The target is the archaeal large ribosomal subunit protein uL23: MKNRQILKFTHLTEKAMNNVERLNELVFVADIKASKPEIKKAIEDEYKVKVIRINTTIDQKKRKKVTVRLSEDNPAIDIATRLGMI

The starting design is a helical minibinder of 76 residues: SPAPTPEGIRAEEELRARVQEVATQEMGTRRERTELMYKALRVLKKIDRGEDFGREFEALVRAYDRLVADWRRRNQ

A model of the two together, with the target as the first chain:
């Protein structure tokens, strides 16, 4: 109960796959209560990457959708693969 | 996107399994893995679009199987 999972991953949609290739971006769902700083820190600490941009939106189902762009030194495809998103 | 076909579902499952195995065991060089992962992404997009993927899928499976076989030989 104290180990809250901030990020939830699923297989990439085609649109998300295009973002990985073209923009070096990942899209996933985060805990609705997680803030941008918390999400950024979780990603950077867990995967040893630099997040250069993070955006969040809340969809109609009250899910927090997160888009992160990684530095070019951190190919998003490598991270997506390790997370089972591909 | 179009409804998945049985062939597309099977191809997707087989490809994802190979991608995951190679990544988990860190088989081959980083460059080899990255090149194959981008090719896998392209095939997965074709499957999602309902486009013809058969020849490219077969070639990619052979490339993964060669990488795995080479890795196993060097590590055992």
């Amino acid at each position: 109960m104290k180990n809250r999972q901030i990020l939830k991953f699923t297989h990439l949609t085609e649109k998300a796959m295009n973002n990985v290739e073209r923009l070096n971006e990942l899209v996933f769902v985060a805990d609705i209560k997680a803030s941008k700083p918390e999400i950024k820190k979780a990603i950077e600490d867990e995967y040893k990457v630099k997040v250069i941009r993070i955006n969040t939106t809340i969809d109609q189902k009250k899910r927090k959708k997160v888009t992160v762009r990684l530095s070019e030194d951190n190919p998003a495809i490598d991270i997506a693969t390790r997370l089972g998103m591909i | 996107s179009p409804a998945p076909t049985p062939e597309g579902i099977r191809a997707e499952e087989e490809l994802r399994a190979r991608v995951q195995e190679v990544a988990t065991q860190e088989m081959g060089t980083r460059r080899e893995r990255t090149e194959l992962m981008y090719k896998a992404l392209r095939v997965l997009k074709k499957i999602d679009r309902g486009e013809d993927f058969g020849r490219e899928f077969e070639a990619l499976v052979r490339a993964y199987d060669r990488l795995v076989a080479d890795w196993r030989r060097r590590n055992q």

The site on the target combines hydrophobic residues (Met17, Val20, Ile77, Ile86) with acidic ones (Glu14, Glu21, Asp78) and other polar side chains (Asn18, Thr81, Arg82). Nothing here has been measured: every structure and every effect on binding is a computed prediction. Each mutant is made from, and compared with, the best sequence so far, called the working design.

## Mutant 1: Ala23Leu

The predicted consequence of Ala23Leu for complex formation is a loss. Position 23 lies in the binder's first helix. Neither the starting design nor the mutant can be placed reliably on the target, so contacts offer no explanation.

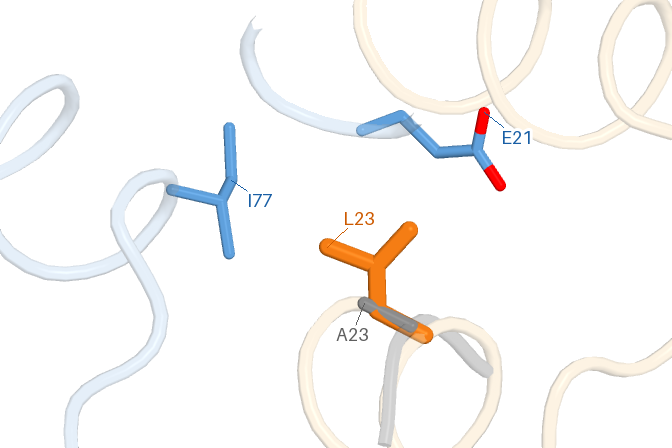
Ala23Leu near target Glu21 and Ile77, with the old binder laid onto the new pose, the old side chain gray, the new one orange and target residues blue. The close-ups each come from a single predicted structure, whose polar contacts are dashed; some don't hold up in repeat predictions, and the text doesn't count them.

## Mutant 2: Arg16Tyr/Thr34Arg/Lys45His

With Arg16Tyr/Thr34Arg/Lys45His, affinity is expected to decrease. These mutations redistribute positive charge across the binder's first two helices. The binding mode remains uncertain, and none of the three can be blamed individually.

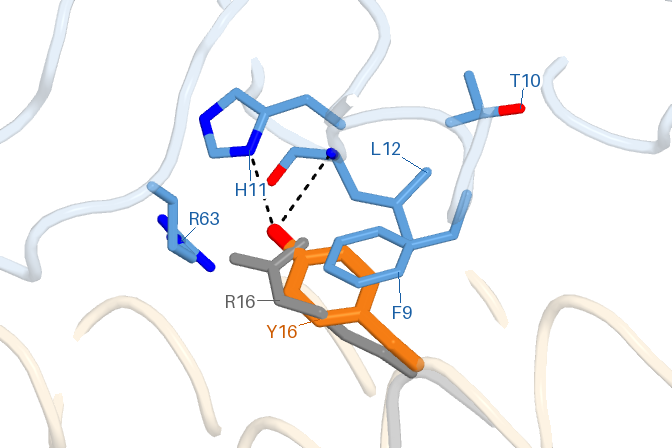
Arg16Tyr near target Phe9, His11, Leu12 and Arg63, with the old binder overlaid on the new pose.

## Mutant 3: Gln20Arg

Under Gln20Arg, predicted affinity moves downward. A positive charge on the first helix might seem to suit an acidic site, but no dependable complex emerges, leaving the cause open.

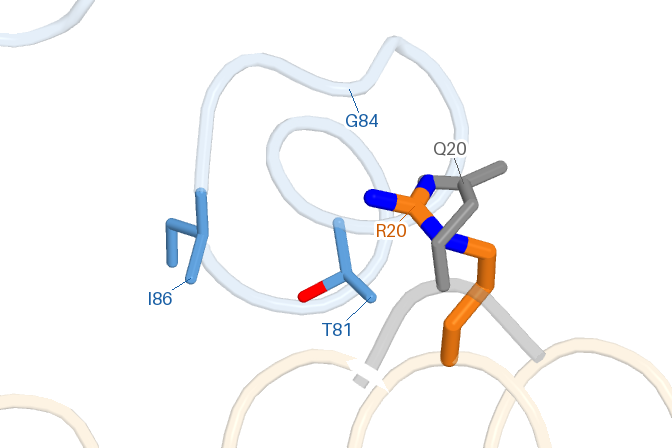
Gln20Arg with target Thr81, Gly84 and Ile86.

## Mutant 4: Lys45Met

Lys45Met amounts to a neutral change in the prediction. It removes a charge from the second helix while keeping a long, flexible side chain. The binder still has no settled position.

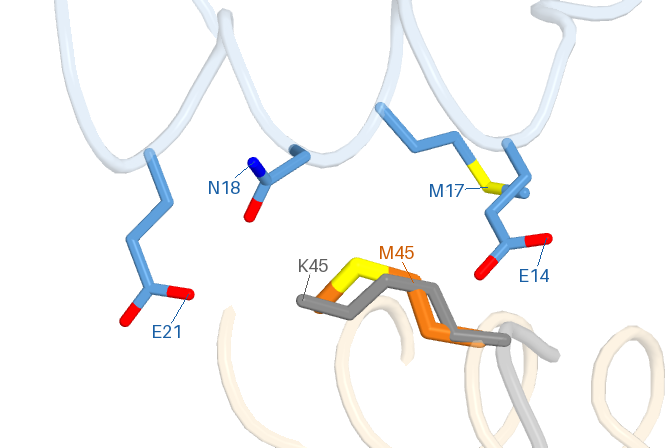
Lys45Met with target Glu14, Met17, Asn18 and Glu21.

## Mutant 5: Tyr38Lys/Leu41Ile/Lys45Ser

In silico, the affinity of Tyr38Lys/Leu41Ile/Lys45Ser is on par with the working design. All three mutations sit in the second helix. Since neither design docks convincingly, the tie says little about what these positions tolerate in a formed interface.

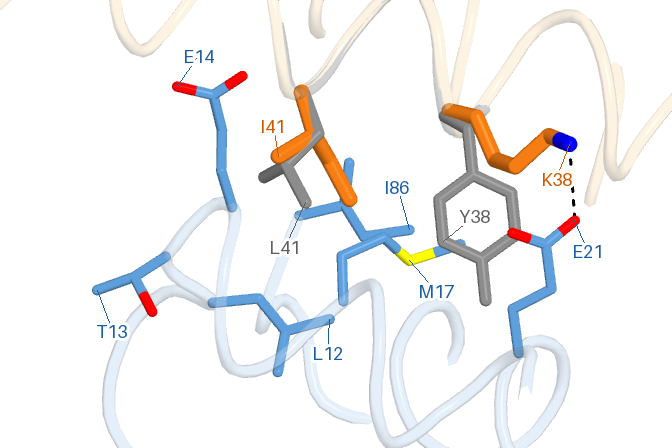
Leu41Ile and Tyr38Lys near target Glu14, Met17, Glu21 and Ile86, with the old binder overlaid on the new pose.

## Mutant 6: Ala59Asp

Ala59Asp makes no real difference to predicted complex formation. The added negative charge on the third helix leaves the docking unresolved, and the starting sequence remains the working design.

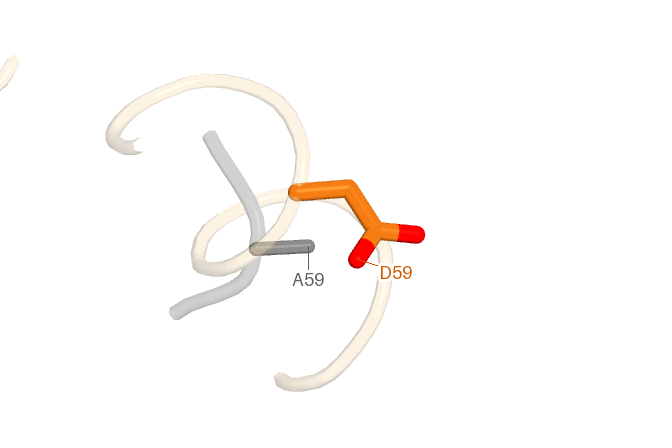
Ala59Asp, with no target residue close enough to draw.

## Mutant 7: Leu44Lys

With Leu44Lys, affinity is expected to increase. The binder now takes up a defined position, with Lys44 of its second helix resting against target Met17. Lysine can pack through its hydrocarbon stem while leaving its charged tip in water, which may suit this spot better than a wholly hydrophobic leucine. The mutation is carried forward.

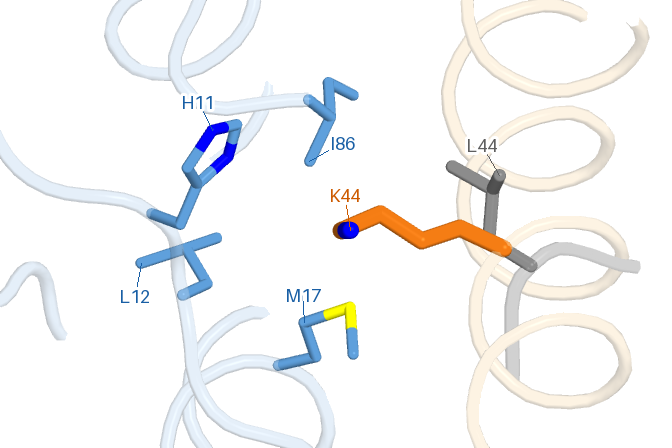
Leu44Lys with target His11, Leu12, Met17 and Ile86.

## Mutant 8: Lys45Met alongside Lys44

Under Lys45Met, modelled affinity moves downward. In the working design, Lys45 lies against target Met17 and Asn18, hydrogen-bonds to Asn18 and forms a salt bridge with Glu21. Methionine lacks the amino group for those polar interactions, and the docking becomes uncertain again. The same mutation was probably harmless earlier because there was no settled interface to disrupt.

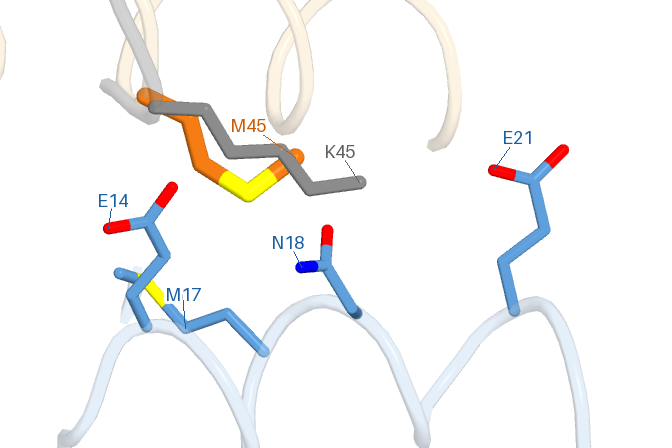
Lys45Met beside target Glu14, Met17, Asn18 and Glu21.

## Mutant 9: Lys45Arg

The computed verdict on Lys45Arg is a neutral change. Arginine gives up the contact with target Met17 but preserves the hydrogen bond to Asn18 and the salt bridge to Glu21. Elsewhere, binder Leu15 and Leu41 pick up contacts with target Ile86 and Val20, respectively. A positive hydrogen-bond donor seems to be what matters at position 45. The working design keeps its lysine.

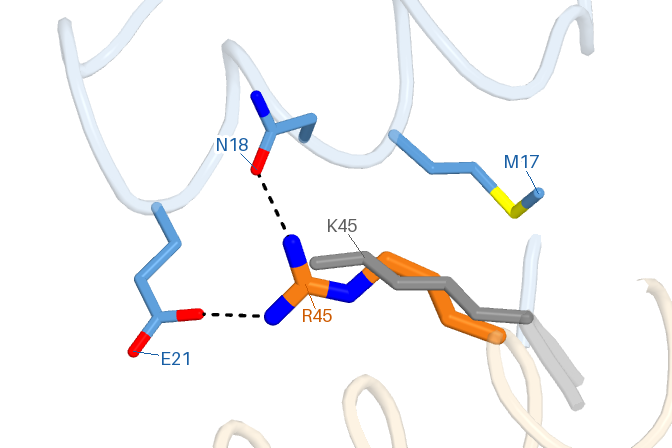
Lys45Arg with target Met17, Asn18 and Glu21.

## Mutant 10: Asp48Asn

In silico, Asp48Asn binds about as well as the working design. Both side chains only graze target Met17 from the second helix, so the charge here appears to count for little. Asp48 stays.

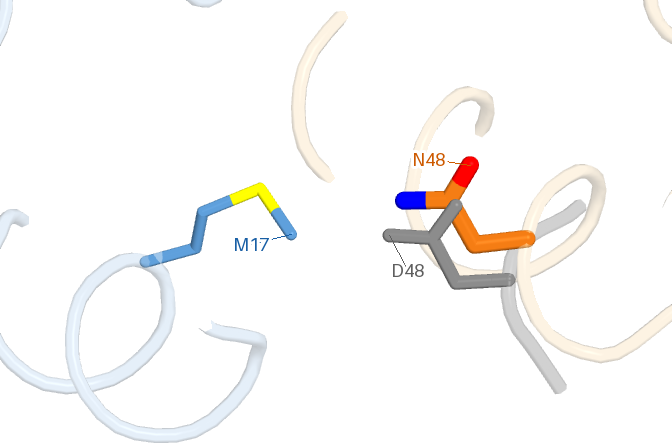
Asp48Asn with target Met17.

## Mutant 11: Met37Asn

The predicted consequence of Met37Asn is a large gain in binding. Methionine at this second-helix position lies across target Ile77, Asp78 and Thr81. The shorter asparagine keeps contact with Thr81 and hydrogen-bonds to both Asp78 and Thr81, while binder Thr34 gains packing against Asp78.

The likely lesson is that polar target groups, which lose access to water when covered, do better against a side chain that supplies replacement hydrogen bonds. Asn37 joins Lys44 in the working design.

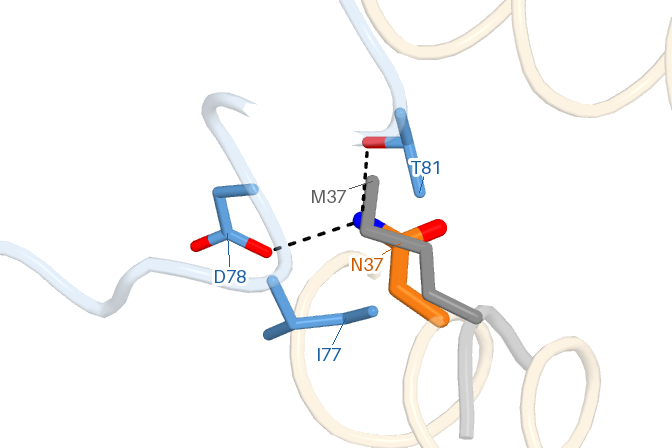
Met37Asn with target Ile77, Asp78 and Thr81.

## Mutant 12: Ala23Pro

With Ala23Pro, affinity is expected to decrease. Alanine touches target Arg82, whereas proline finds no lasting partner. The binder also loses the hydrogen bond from Arg16 to the backbone of target Ile86, along with Val19's packing and Asn37's hydrogen bond at target Thr81. Proline has no backbone NH to support a helix, so distortion of the first helix could explain the spread of the damage.

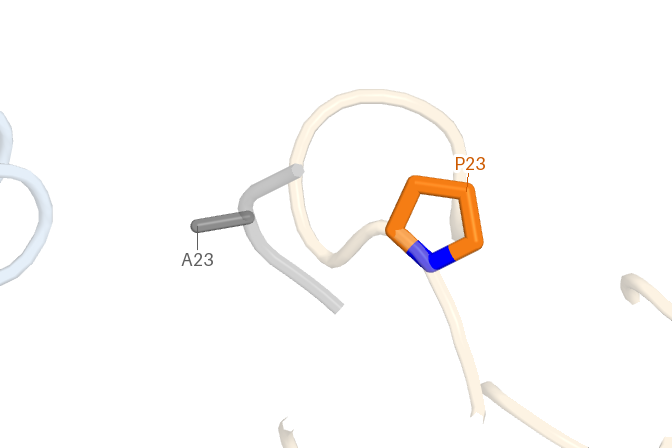
Ala23Pro, with the old binder overlaid on the new pose and no target residue near enough to draw.

## Mutant 13: Leu41Trp

Under Leu41Trp, predicted affinity drops sharply. From the second helix, Leu41 nestles against target Met17, Glu21, Ile77 and Ile86. Tryptophan leaves Glu21 and additionally reaches target Val20, Ala80 and Met85, while binder Gln20 gains a hydrogen bond to the backbone of target Thr81.

However, binder Lys45 loses its packing against target Met17 and its hydrogen bond to Asn18. The bulky ring appears to make room for itself at a neighbor's expense.

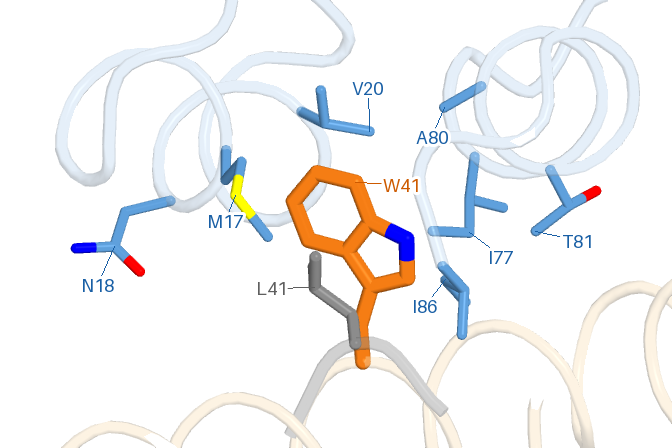
Leu41Trp with target Met17, Asn18, Val20, Ile77, Ala80 and Ile86.

## Mutant 14: Leu41Phe

Leu41Phe amounts to a major predicted setback. Phenylalanine keeps target Met17 and Ile77 and adds Val20, but loses Glu21 and Ile86. Binder Lys45 again comes away from Met17. Even this smaller aromatic side chain seems a poor match for the space leucine occupies.

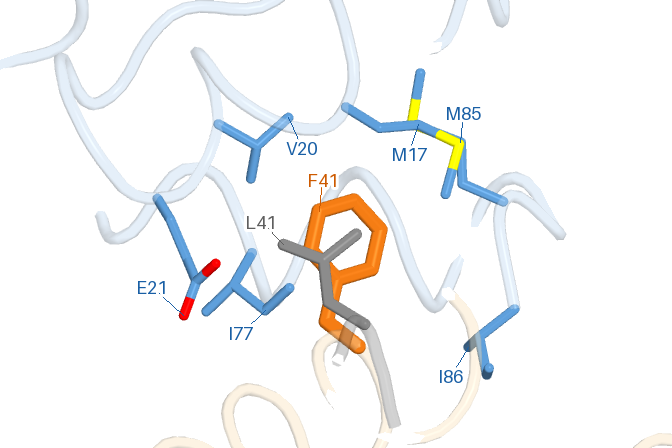
Leu41Phe with target Met17, Val20, Glu21, Ile77, Met85 and Ile86.

## Mutant 15: Thr34Phe

In silico, the affinity of Thr34Phe falls far below that of the working design. Thr34, in the second helix, fits against target Pro75 and Asp78 and hydrogen-bonds to the latter. Phenylalanine removes the hydroxyl and adds bulk, and the binder no longer docks reliably. Either change could be responsible.

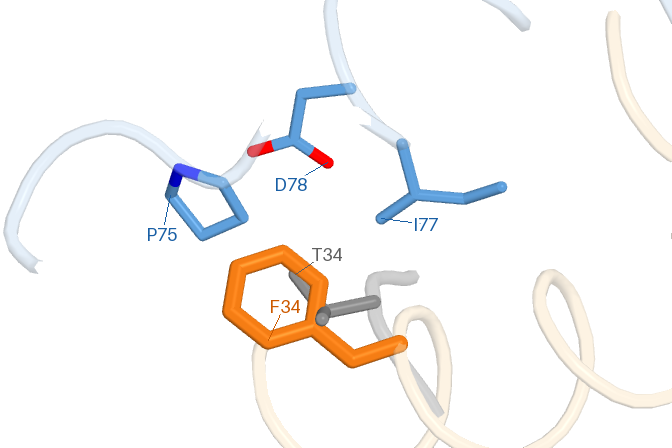
Thr34Phe with target Pro75, Ile77 and Asp78.

## Mutant 16: Arg30Leu

For complex formation, Arg30Leu is a predicted loss. Arg30, also in the second helix, only brushes target Asp73. Leucine brushes Asp78 instead, and binder Thr34 loses its packing against that residue. A positive charge near these aspartates may help even without close contact.

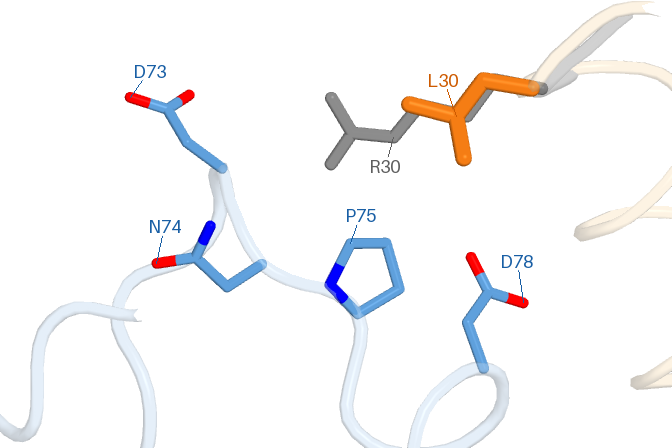
Arg30Leu with target Asp73, Asn74, Pro75 and Asp78.

## Mutant 17: Arg30Tyr

With Arg30Tyr, affinity is expected to decline. Tyrosine settles against target Pro75, a firmer contact than arginine's glancing one with Asp73. That both uncharged replacements fare worse supports an electrostatic role for Arg30, which is retained.

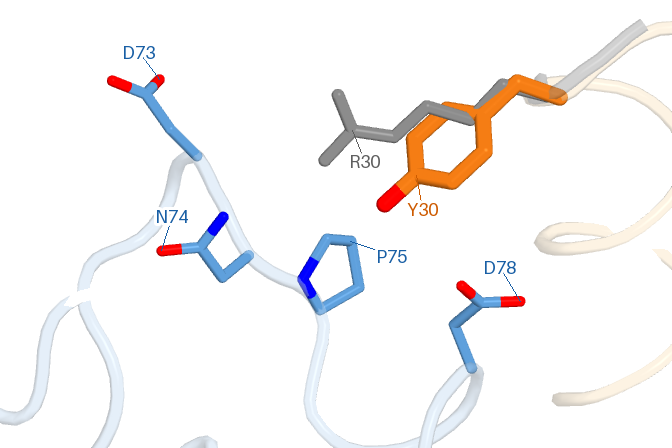
Arg30Tyr with target Asp73, Asn74, Pro75 and Asp78.

## Mutant 18: Ala23Leu/Asp48Ser/Leu60Phe

Under Ala23Leu/Asp48Ser/Leu60Phe, modelled affinity moves upward. Leu23 rests against target Arg82, as alanine did. Ser48 skims target Glu14 as well as Met17, and position 60, in the third helix, has no persistent target contact before or after. Binder Gln20 gains a hydrogen bond to the backbone of target Thr81, while Asn37 loses its bond to Thr81 and Leu41 its contact with target Glu21.

A larger surface against Arg82 or less negative charge near Glu14 might help, but no single mutation can be credited. Ala23Leu alone was unfavorable in the starting design, so either its companions or the changed background matter. All three are carried forward.

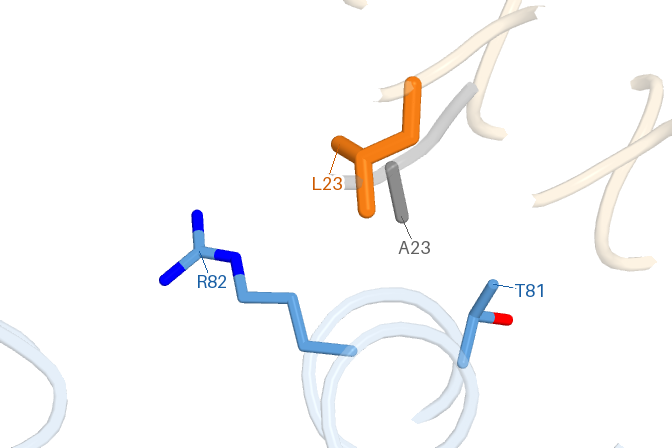
Ala23Leu with target Thr81 and Arg82.

## Mutant 19: Leu41Phe in the new background

The computed verdict on Leu41Phe is a major setback. Leucine now contacts target Met17, Val20, Ile77 and Ile86, and phenylalanine merely trades Val20 for Glu21. That swap hardly explains so large a drop, but the result in two backgrounds suggests that the ring itself fits badly.

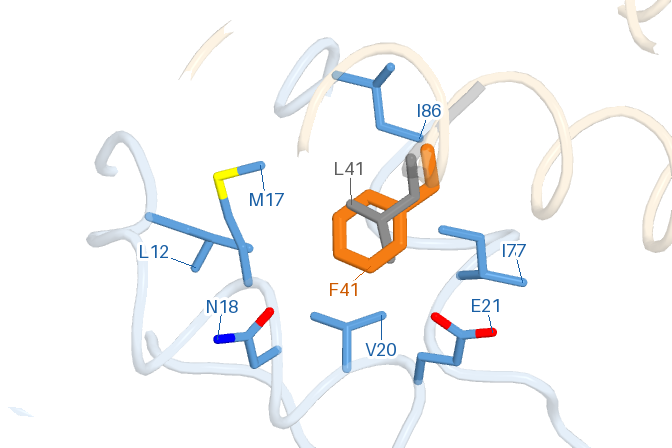
Leu41Phe among target Met17, Val20, Glu21, Ile77 and Ile86.

## What the target wants

The best design is mutant 18, which carries Ala23Leu/Met37Asn/Leu44Lys/Asp48Ser/Leu60Phe and is predicted to bind far better than the start: SPAPTPEGIRAEEELRARVQEVLTQEMGTRRERTELNYKALRVKKKISRGEDFGREFEAFVRAYDRLVADWRRRNQ

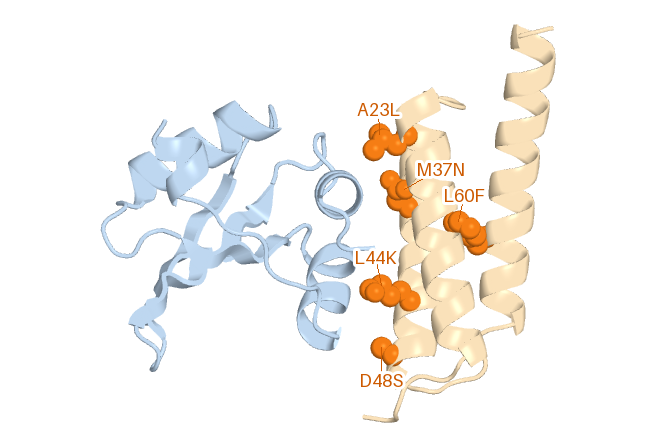
The whole final complex, with the target pale blue, the binder pale orange and side chains that differ from the start as orange spheres.

The predictions favor an interface carried by the binder's second helix. At one end, they favor compact hydrogen-bond donors, Thr34 and Asn37, facing target Asp78. In the middle, Leu41 fits the target's hydrophobic patch, flanked by Tyr38 against target Glu21 and Ile77 and by Lys44 against target Met17 and Ile86. Positive side chains meet the target's glutamates: Arg42 and Lys45 pair with Glu21, and Arg49 with Glu14. Arginine serves about as well as lysine at position 45.

The first helix adds support. Its Arg16 and Gln20 hydrogen-bond to the target backbone, while Val19 and Leu23 lie against target Thr81 and Arg82.

In the binder, the predictions argue against aromatic rings at positions 34 and 41, proline at 23, and removing the positive charge at 30 or 45. They favor side chains matched in size and polarity to the surface opposite, even over those that touch more of it.